# Designing a Minibinder Against a YdhG-like Domain

The surface covered by this binder is built mostly from strands and loops, with a little helix at its edge. Aromatic side chains lie among many lysines, so the patch is both greasy and positively charged. It belongs to a YdhG-like domain-containing protein from Bacteroidota. The binder is a 69-residue helical minibinder.

Everything below is computed: a structure prediction model supplied the poses, and its interface score, not a laboratory assay, decided each outcome.

Target sequence: MITKLESYYLSKPEPYQSCLLALRDIILQANAEIYHERKFQIPFFAYRGKKLGYLWLNGKKLMLGFCLDKSLQEVIPGFKLKDKYESMQIDPNADIPIEVILLKLNYYLSLIDRALPD

Starting binder sequence: SRLLRRIHRSLRRHGISLATYRKYRDAFRGWFVEGDDDPAKARAIDEAFKRSPALQVAVMMAVANGVND

In silico complex, binder last:
């Protein structure tokens, strides 16, 4: 029996299914502590108990979104509300912009790490 | 909050009633805007989206457009 999270990906038509699976793998391989679940009927990612981002397909629009907690604004000087939410549209017929994705992803992971010191 | 206003505006554009917005407004504010990880708010949103794919689209359109709008 496949999970609800797996069924989300497997229910999507090509070329979106392959692209979504690749994006999932890029995100999960970036850090072992990234947690993945189906939330609000879409794939969501969290890191060390804080929300991180999501993948969303609406018609032919494939979005990779980043969303952080408001509480980070209180512990990171210079953090602005606009840094709390960011998204990028992914073209499933083009090369995935892995370097850009990892740069943004690692930036948000570092923000969460700064708010949750070891 | 800018995001909450965008959620409301998106709901109107998608034909979602004001009553529905008011019903879920506190859950949307808590989870999407304030980073409140209260499981009850997450469950309310998840149940609402299961019953209304149109609501899910309207909310996620606003969330996905972020501050870059």
């Amino acid at each position: 029996m496949i999970t609800k999270l797996e069924s989300y990906y497997l229910s999507k038509p090509e070329p979106y299914q392959s692209c979504l699976l690749a994006l999932r793998d890029i995100i999960l391989q970036a850090n072992a502590e990234i947690y993945h679940e189906r939330k609000f009927q879409i794939p969501f990612f969290a890191y060390r108990g804080k929300k991180l981002g999501y993948l969303w397909l609406n018609g032919k629009k494939l979005m990779l979104g980043f969303c952080l907690d408001k509480s980070l604004q209180e512990v990171i000087p210079g953090f602005k509300l606009k840094d709390k939410y960011e998204s990028m549209q992914i073209d499933p017929n083009a090369d995935i912009p892995i370097e850009v994705i990892l740069l943004k992803l690692n930036y948000y992971l570092s923000l969460i790490d700064r708010a949750l010191p070891d | 909050s800018r995001l909450l206003r965008r959620i409301h505006r998106s709901l109107r554009r998608h034909g979602i009633s004001l009553a529905t917005y008011r019903k879920y407004r506190d859950a949307f504010r808590g989870w999407f805007v304030e980073g409140d990880d209260d499981p009850a708010k997450a469950r309310a949103i998840d149940e609402a989206f299961k019953r209304s794919p149109a609501l899910q689209v309207a909310v996620m359109m606003a969330v996905a457009n972020g501050v870059n709008d």

In the starting design, binder Trp31 lay against target Lys39, Phe40, Phe44 and Lys51. Binder Phe32, Ile45, Asp46 and Phe49 gathered around target Phe40, while Met60 and Met61 on helix 4 met target Trp56. Each mutant below was compared with the incumbent, the best design up to that point.

## Gly35Leu, Val57Ala and Met60Ala

The starting design was the first incumbent. Its loop residue Gly35 lightly touched target Lys51, Asp69 and Lys70. On helix 4, Val57 brushed Trp56 and Asn58, and Met60 lay against Ile42, Tyr54 and Trp56.

The mutant was predicted to bind far worse, and the incumbent stayed. The model settled on no reliable pose, so no new contacts can be read. Trimming Met60 probably gave up greasy contact, but the three edits cannot be separated.

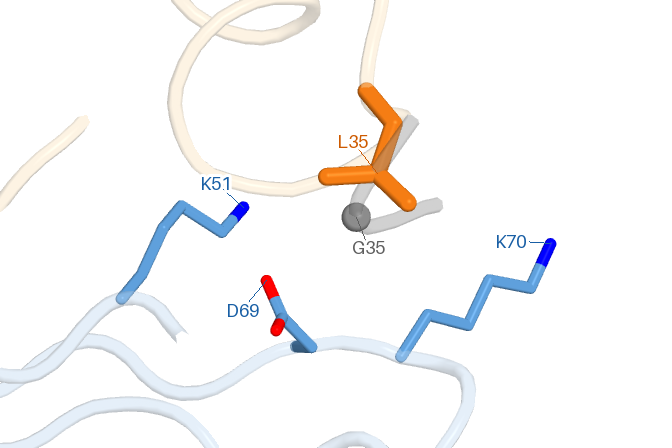
Close-up of Gly35Leu, with the old side chain in gray, the new one in orange and target residues Lys51, Asp69 and Lys70 in blue. Each close-up shows one of several predicted models, with close polar atoms joined by dashes; the description keeps to bonds found in a majority of the models.

## Lys50Glu and Ala64Arg

Binder Lys50, on helix 3, touched target Gln41 but sat near Lys4, a like charge. Ala64, on helix 4, touched target Trp56, and its backbone hydrogen-bonded to Ser87.

Computed binding went up, and both edits were carried into a new incumbent. Glu50 formed a salt bridge with target Lys4 and kept its contact with Gln41. Arg64 kept backbone hydrogen bonding to Ser87, though it came near target Lys61. Replacing a repulsion with an attraction at position 50 likely helped; the share owed to Arg64 is unknown.

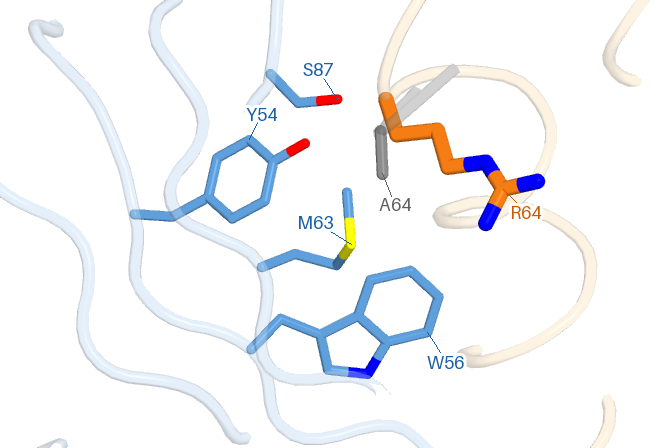
Close-up of Ala64Arg, with target residues Tyr54, Trp56, Met63 and Ser87.

## Glu34Asp and Ala42Lys

Binder Glu34, on helix 2, made slight contact with target Lys70 and Ser71. Ala42, on helix 3, just reached target Phe40.

The mutant was predicted to destabilize the complex severely, so the incumbent was kept. Its pose was too uncertain to show new contacts. Lys42 added positive charge facing a lysine-rich surface, a plausible cause, though Glu34Asp changed at the same time.

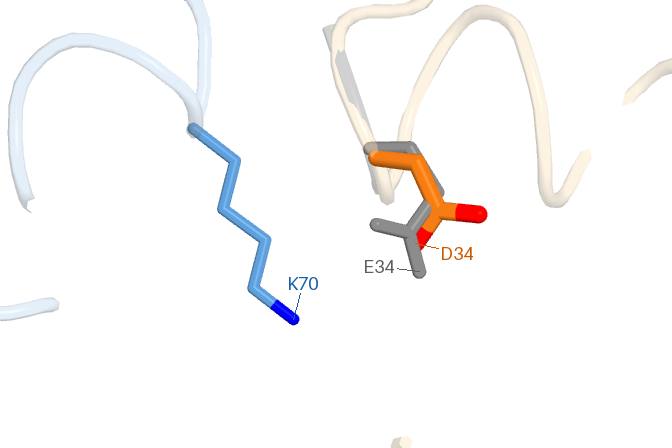
Close-up of Glu34Asp, laid onto the earlier design's pose, with target residue Lys70.

## Leu4Glu, Asp37Tyr and Ala42Glu

Neither Leu4 on helix 1 nor Asp37 in a loop had a lasting contact with the target. Ala42 again offered only a light touch on target Phe40.

This mutant was predicted to bind better, and all three edits joined the incumbent. The side chain of Tyr37 hydrogen-bonded to target Asp69 and to the backbone of Lys51. Glu42 formed a salt bridge with target Lys39 and lay against Phe40. Glu4 still met nothing on the target. The binder also shifted, bringing Phe28 onto Phe40 and Phe32 onto Tyr54. The new polar contacts probably contributed, but no single edit can claim the gain.

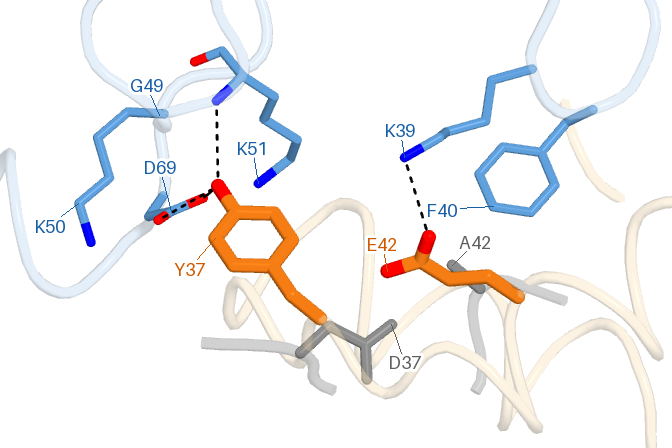
Close-up of Asp37Tyr and Ala42Glu, with target residues Lys39, Phe40, Gly49, Lys50, Lys51 and Asp69.

## His8Arg and Asp69Asn

Binder His8, on helix 1, and binder Asp69, at the chain's end, both lay away from the target.

Predicted affinity hardly moved, and the incumbent stayed. Neither new side chain found a lasting target contact, which fits the flat result.

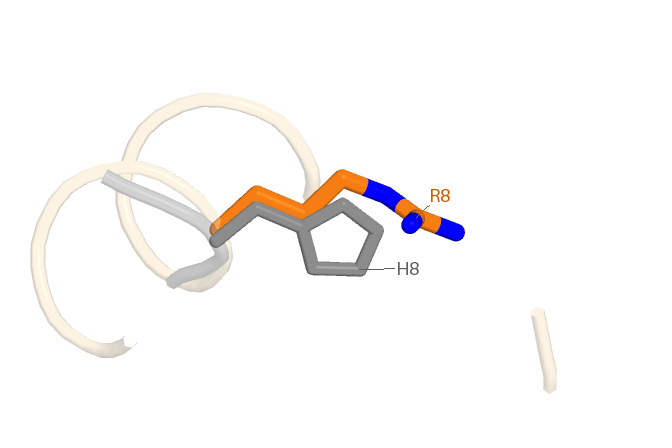
Close-up of His8Arg, where no target residue is close enough to be drawn.

## Trp31Met and Glu50Tyr

Binder Trp31 covered target Lys39, Phe40, Phe44 and Lys51, with a backbone hydrogen bond to Lys51. Glu50 held its salt bridge with target Lys4 and touched Gln41.

Computed binding fell sharply, and the incumbent remained. Met31 kept only the backbone hydrogen bond; Tyr50 kept Gln41 but lost the salt bridge. Losing the broad tryptophan surface was probably costly, although Glu50Tyr may share the blame.

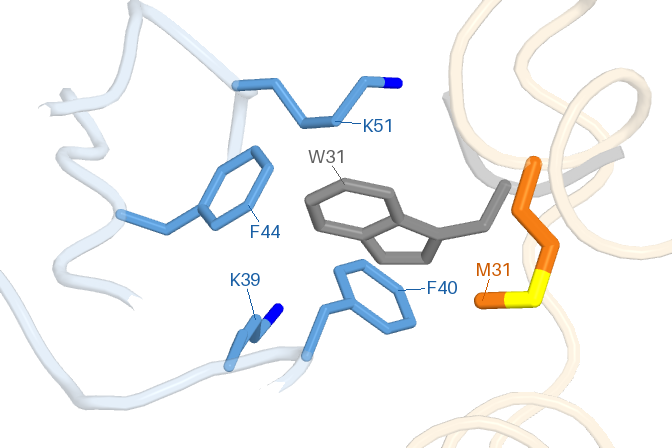
Close-up of Trp31Met, with target residues Lys39, Phe40, Phe44 and Lys51.

## Phe32Glu, Asp46Glu and Gln56Tyr

In the incumbent, binder Phe32 touched target Tyr54, Cys67 and Tyr85, and its backbone hydrogen-bonded to Lys51. The Asp46 side chain hydrogen-bonded to Gln41 and to the backbone of Phe40 and Gln41. Gln56 lightly met Phe40, Ile42 and Trp56.

The mutant was predicted to bind much worse and was set aside. The model offered no trustworthy pose. A charged glutamate is a poor substitute for phenylalanine beside aromatic residues, which may explain part of the loss.

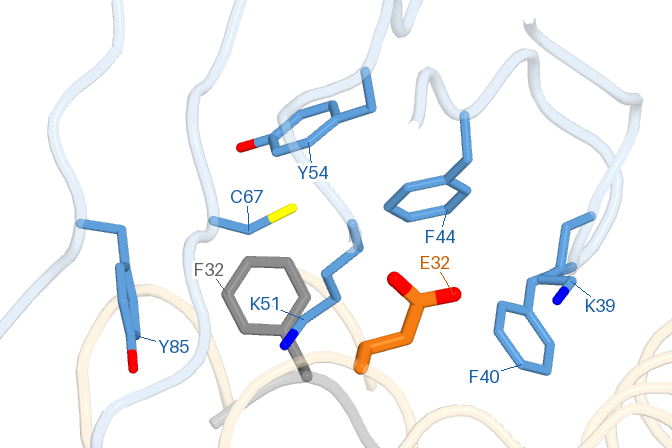
Close-up of Phe32Glu, laid onto the earlier design's pose, with target residues Lys39, Phe40, Phe44, Lys51, Tyr54, Cys67 and Tyr85.

## Phe32His, Glu42Arg and Arg64Lys

Phe32 began with the contacts just described. Glu42 paired with target Lys39 and lay on Phe40, while Arg64 hydrogen-bonded to Tyr54 and Ser87 and covered Trp56.

Predicted affinity dropped steeply, leaving the incumbent in place. His32 held no lasting target contact, Arg42 sat near the like-charged Lys39, and Lys64 touched Trp56 and Tyr85 without the former hydrogen bonds. Charge repulsion at position 42 probably hurt, alongside the lost contacts at position 32.

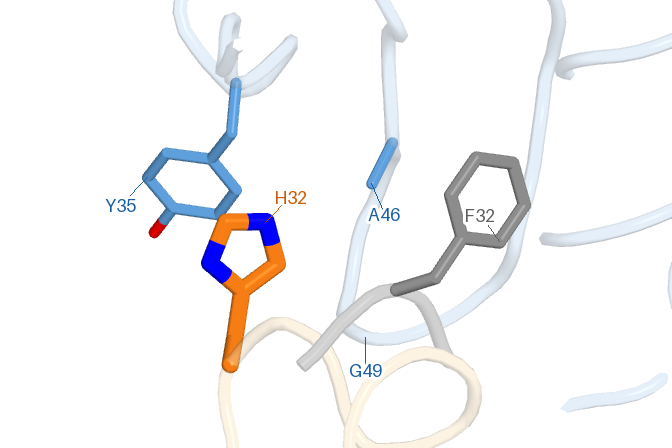
Close-up of Phe32His, with the old binder laid onto the new pose and target residues Tyr35, Ala46 and Gly49.

## Phe32Tyr, Asp46Phe and Val57Leu

Phe32 sat by target Tyr54, Cys67 and Tyr85, Asp46 hydrogen-bonded around Phe40 and Gln41, and Val57 lay against Trp56.

The complex was predicted to be strongly destabilized, and the incumbent held. No dependable pose emerged. Phenylalanine at position 46 cannot replace aspartate's side-chain hydrogen bonds, a likely contributor; the effect of Tyr32 alone remains unknown.

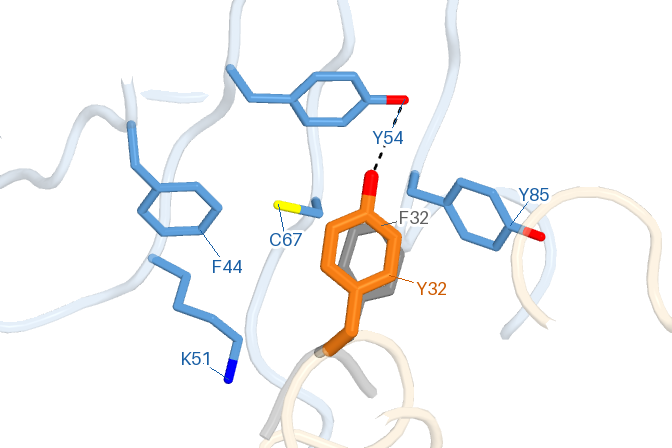
Close-up of Phe32Tyr, with target residues Phe44, Lys51, Tyr54, Cys67 and Tyr85.

## Glu34Asp and Val57Ile

Glu34 grazed target Lys70, and Val57 rested on target Trp56.

Computed binding was essentially unchanged, so the incumbent stayed. Asp34 and Ile57 kept those same contacts, as might be expected from swaps that preserve charge or greasy character. Glu34Asp had also appeared beside Ala42Lys in a failing mutant; its mildness here shifts suspicion toward Lys42, though the surrounding design had changed.

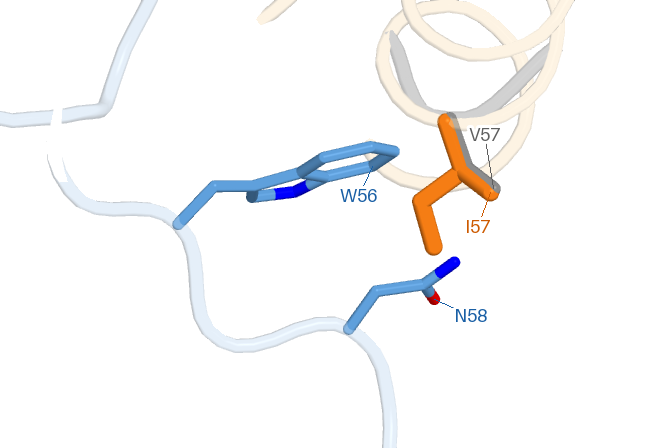
Close-up of Val57Ile, with target residues Trp56 and Asn58.

## Phe28Trp and Phe32Ser

Binder Phe28 lay on target Phe40. Phe32 touched Tyr54, Cys67 and Tyr85, with its backbone hydrogen-bonded to Lys51.

The mutant was predicted to bind far worse, and neither edit was kept. Trp28 reached Phe40, Phe44 and Cys67, but Ser32 only skimmed Asp69. Small, polar serine probably could not fill phenylalanine's place, and the extra contacts of Trp28 did not make up the difference.

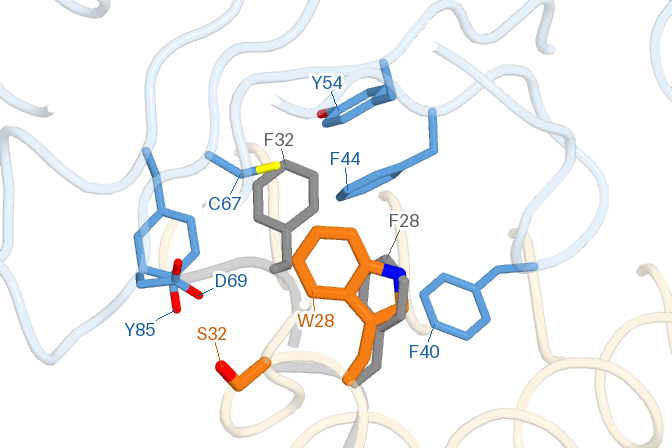
Close-up of Phe32Ser and Phe28Trp, with the old binder laid onto the new pose and target residues Phe40, Phe44, Tyr54, Cys67, Asp69 and Tyr85.

## Glu42His and Gln56Asp

Glu42 held a salt bridge with target Lys39 and touched Phe40. Gln56 made light contact with Phe40, Ile42 and Trp56.

Predicted affinity stayed about level, and the incumbent was retained. His42 kept Phe40 but lost the salt bridge; Asp56 lightly met Phe40 and Gln41. New backbone hydrogen bonds from Arg64 and Gly66 to target Tyr85 and Asp83 may have offset the loss.

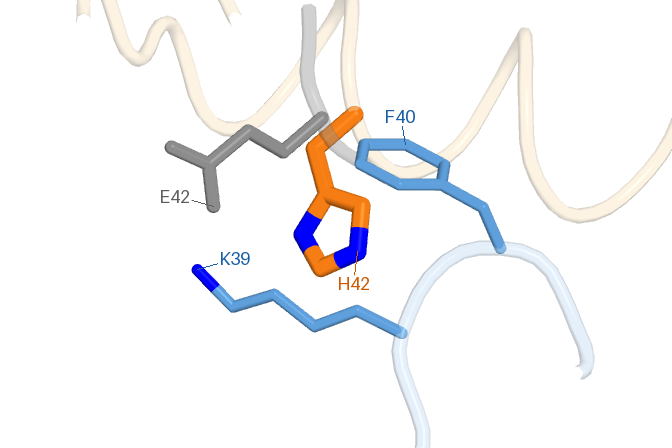
Close-up of Glu42His, with target residues Lys39 and Phe40.

## Phe32Val, Asp46Thr and Phe49Val

Phe32 occupied its place near Tyr54, Cys67 and Tyr85. Asp46 hydrogen-bonded around Phe40 and Gln41, and Phe49 lay on Phe40.

Computed binding went down by a wide margin, and the incumbent stood. Again the pose was too unsure to interpret. Valine is much smaller than phenylalanine, so contact was probably lost at two positions.

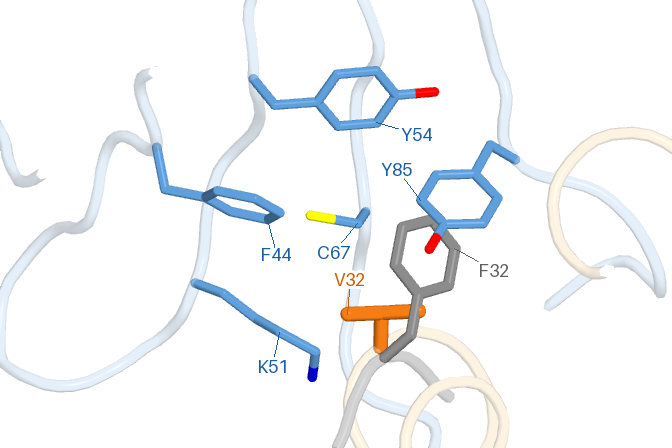
Close-up of Phe32Val, with target residues Phe44, Lys51, Tyr54, Cys67 and Tyr85.

## Glu42Asp and Ile45Met

Glu42 paired with target Lys39 and touched Phe40, which Ile45 also contacted.

The mutant was predicted to bind about as well as the incumbent, which was not replaced. Asp42 preserved the salt bridge and the contact with Phe40, and Met45 still met Phe40. Both swaps kept the essential chemistry, which likely explains the small effect.

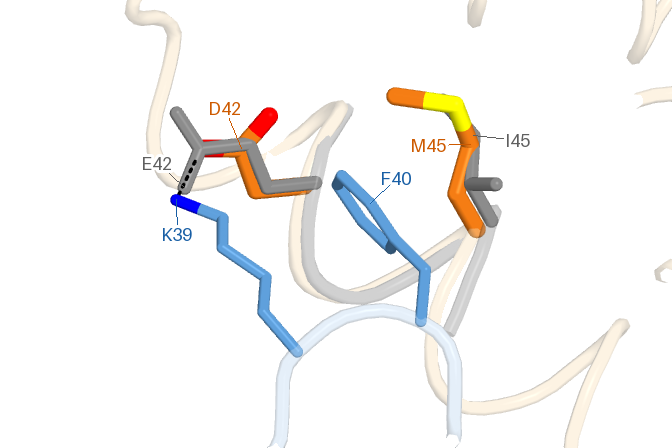
Close-up of Glu42Asp and Ile45Met, with target residues Lys39 and Phe40.

## Glu50Lys and Arg64Leu

Glu50 formed its salt bridge with target Lys4 and touched Gln41. Arg64 hydrogen-bonded to Tyr54 and Ser87 and lay over Trp56.

Predicted affinity fell, and the incumbent was kept. Lys50 returned a like charge to Lys4's neighborhood, while Leu64 touched Tyr54 and Trp56 without hydrogen bonds. Restored repulsion is a reasonable partial explanation.

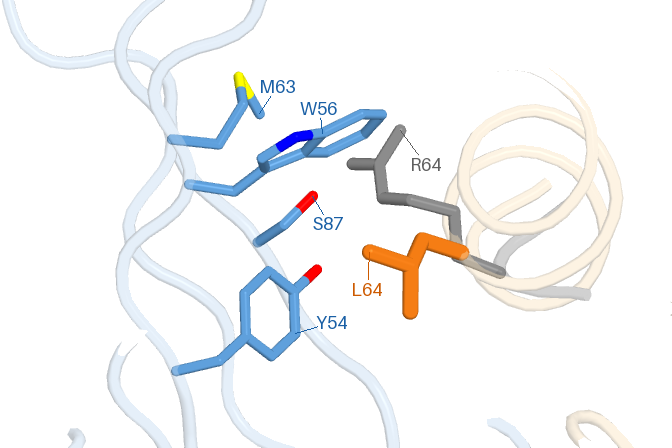
Close-up of Arg64Leu, with target residues Tyr54, Trp56, Met63 and Ser87.

## Phe32Leu and Asp46Leu

Phe32 touched Tyr54, Cys67 and Tyr85, with a backbone hydrogen bond to Lys51. Asp46 hydrogen-bonded to Gln41 and the backbone of Phe40 and Gln41.

The mutant was predicted to bind far worse, so the incumbent survived. Leu32 met Phe44, Cys67 and Tyr85 but lost Tyr54 and the backbone bond. Leu46 still touched Phe40, yet its side chain cannot hydrogen-bond, a probable part of the cost.

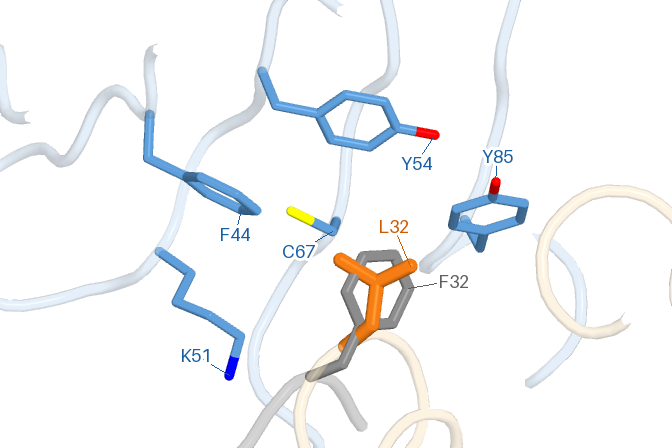
Close-up of Phe32Leu, with target residues Phe44, Lys51, Tyr54, Cys67 and Tyr85.

## Val57Pro, Met61Asp and Asn65Val

Val57 and Met61 both lay against target Trp56, and Asn65 slightly touched Lys84.

A large loss of binding was predicted, and the incumbent remained. Pro57 and Asp61 had only marginal contact with Trp56, and Val65 had no lasting one. Proline commonly disrupts helices, so it may have disturbed helix 4, but Met61Asp could also have done harm.

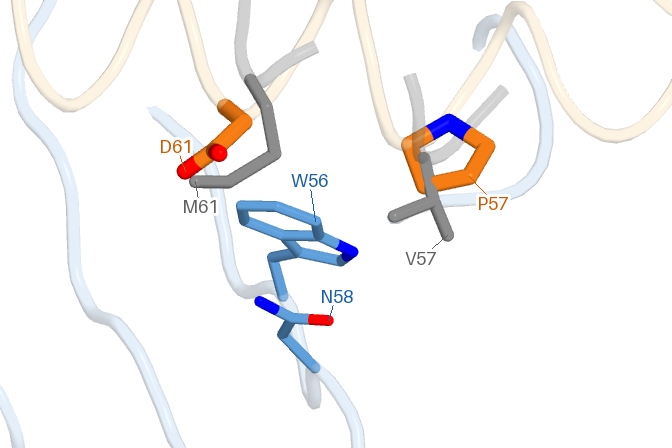
Close-up of Met61Asp and Val57Pro, with target residues Trp56 and Asn58.

## Phe32Ile, Gln56Met and Arg64Met

Phe32 met Tyr54, Cys67 and Tyr85, Gln56 lightly touched Phe40, Ile42 and Trp56, and Arg64 hydrogen-bonded to Tyr54 and Ser87 while covering Trp56.

The mutant was predicted to bind worse, and the incumbent was unchanged. The pose shifted. Ile32 touched Phe44, Tyr54, Cys67 and Tyr85 but lost the backbone bond to Lys51. Met56 met Gln41, and Met64 kept Tyr54 and Trp56 without hydrogen bonds, which methionine's side chain could not readily replace.

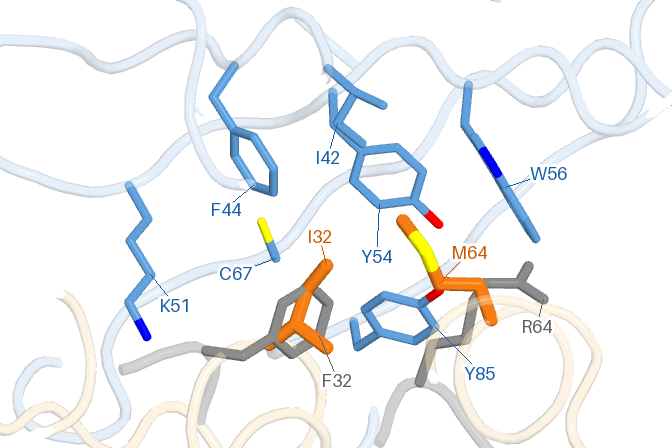
Close-up of Phe32Ile and Arg64Met, with target residues Ile42, Phe44, Lys51, Tyr54, Trp56, Cys67 and Tyr85.

## The Final Design

The best design was the incumbent carrying Leu4Glu, Asp37Tyr, Ala42Glu, Lys50Glu and Ala64Arg. It was predicted to bind far better than the starting design, with a confidently modelled interface.

Final binder sequence: SRLERRIHRSLRRHGISLATYRKYRDAFRGWFVEGDYDPAKERAIDEAFERSPALQVAVMMAVRNGVND

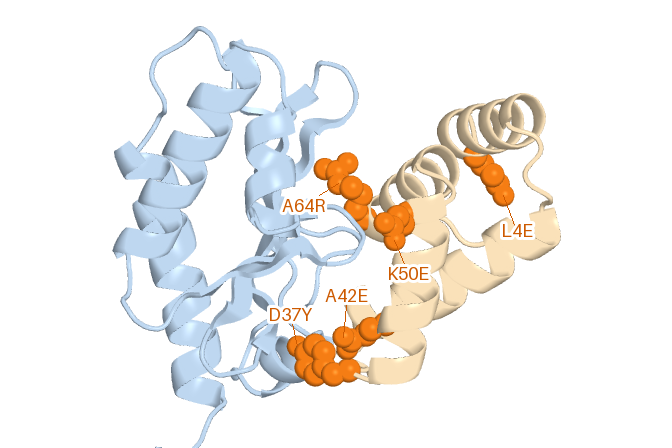
The whole final complex, with the target in pale blue, the binder in pale orange and the side chains that differ from the start as orange spheres.

## What This Target Wants from a Binder

The predictions favor a greasy core ringed by well-placed polar groups. At the center, they favor keeping Trp31 over target Phe40 and Phe44, and Phe32 beside Tyr54, Cys67 and Tyr85. Every mutant with a changed Phe32 lost predicted affinity, whether the replacement was charged, polar, aliphatic or tyrosine. Other edits always came along, however, so the cost of each replacement is uncertain.

On helix 4, positions 57, 60 and 61 suit greasy side chains against Trp56. Isoleucine was tolerated at 57; alanine, leucine and proline there appeared only in poorly ranked combinations. On helix 3, Ile45 and Phe49 serve Phe40, and methionine was an acceptable stand-in at 45.

Around this core, charge matters. An acid at position 50 suits target Lys4, and lysine there is best avoided. At position 42, glutamate and aspartate both pair with Lys39. Histidine was also tolerated, so that salt bridge seems helpful rather than essential, while lysine and arginine appeared only in much weaker mutants. Asp46 is worth keeping for its hydrogen bonds around Phe40 and Gln41, though it was never tested apart from Phe32. Tyr37 and Arg64 add hydrogen bonds at the rim, but their separate worth is also unresolved.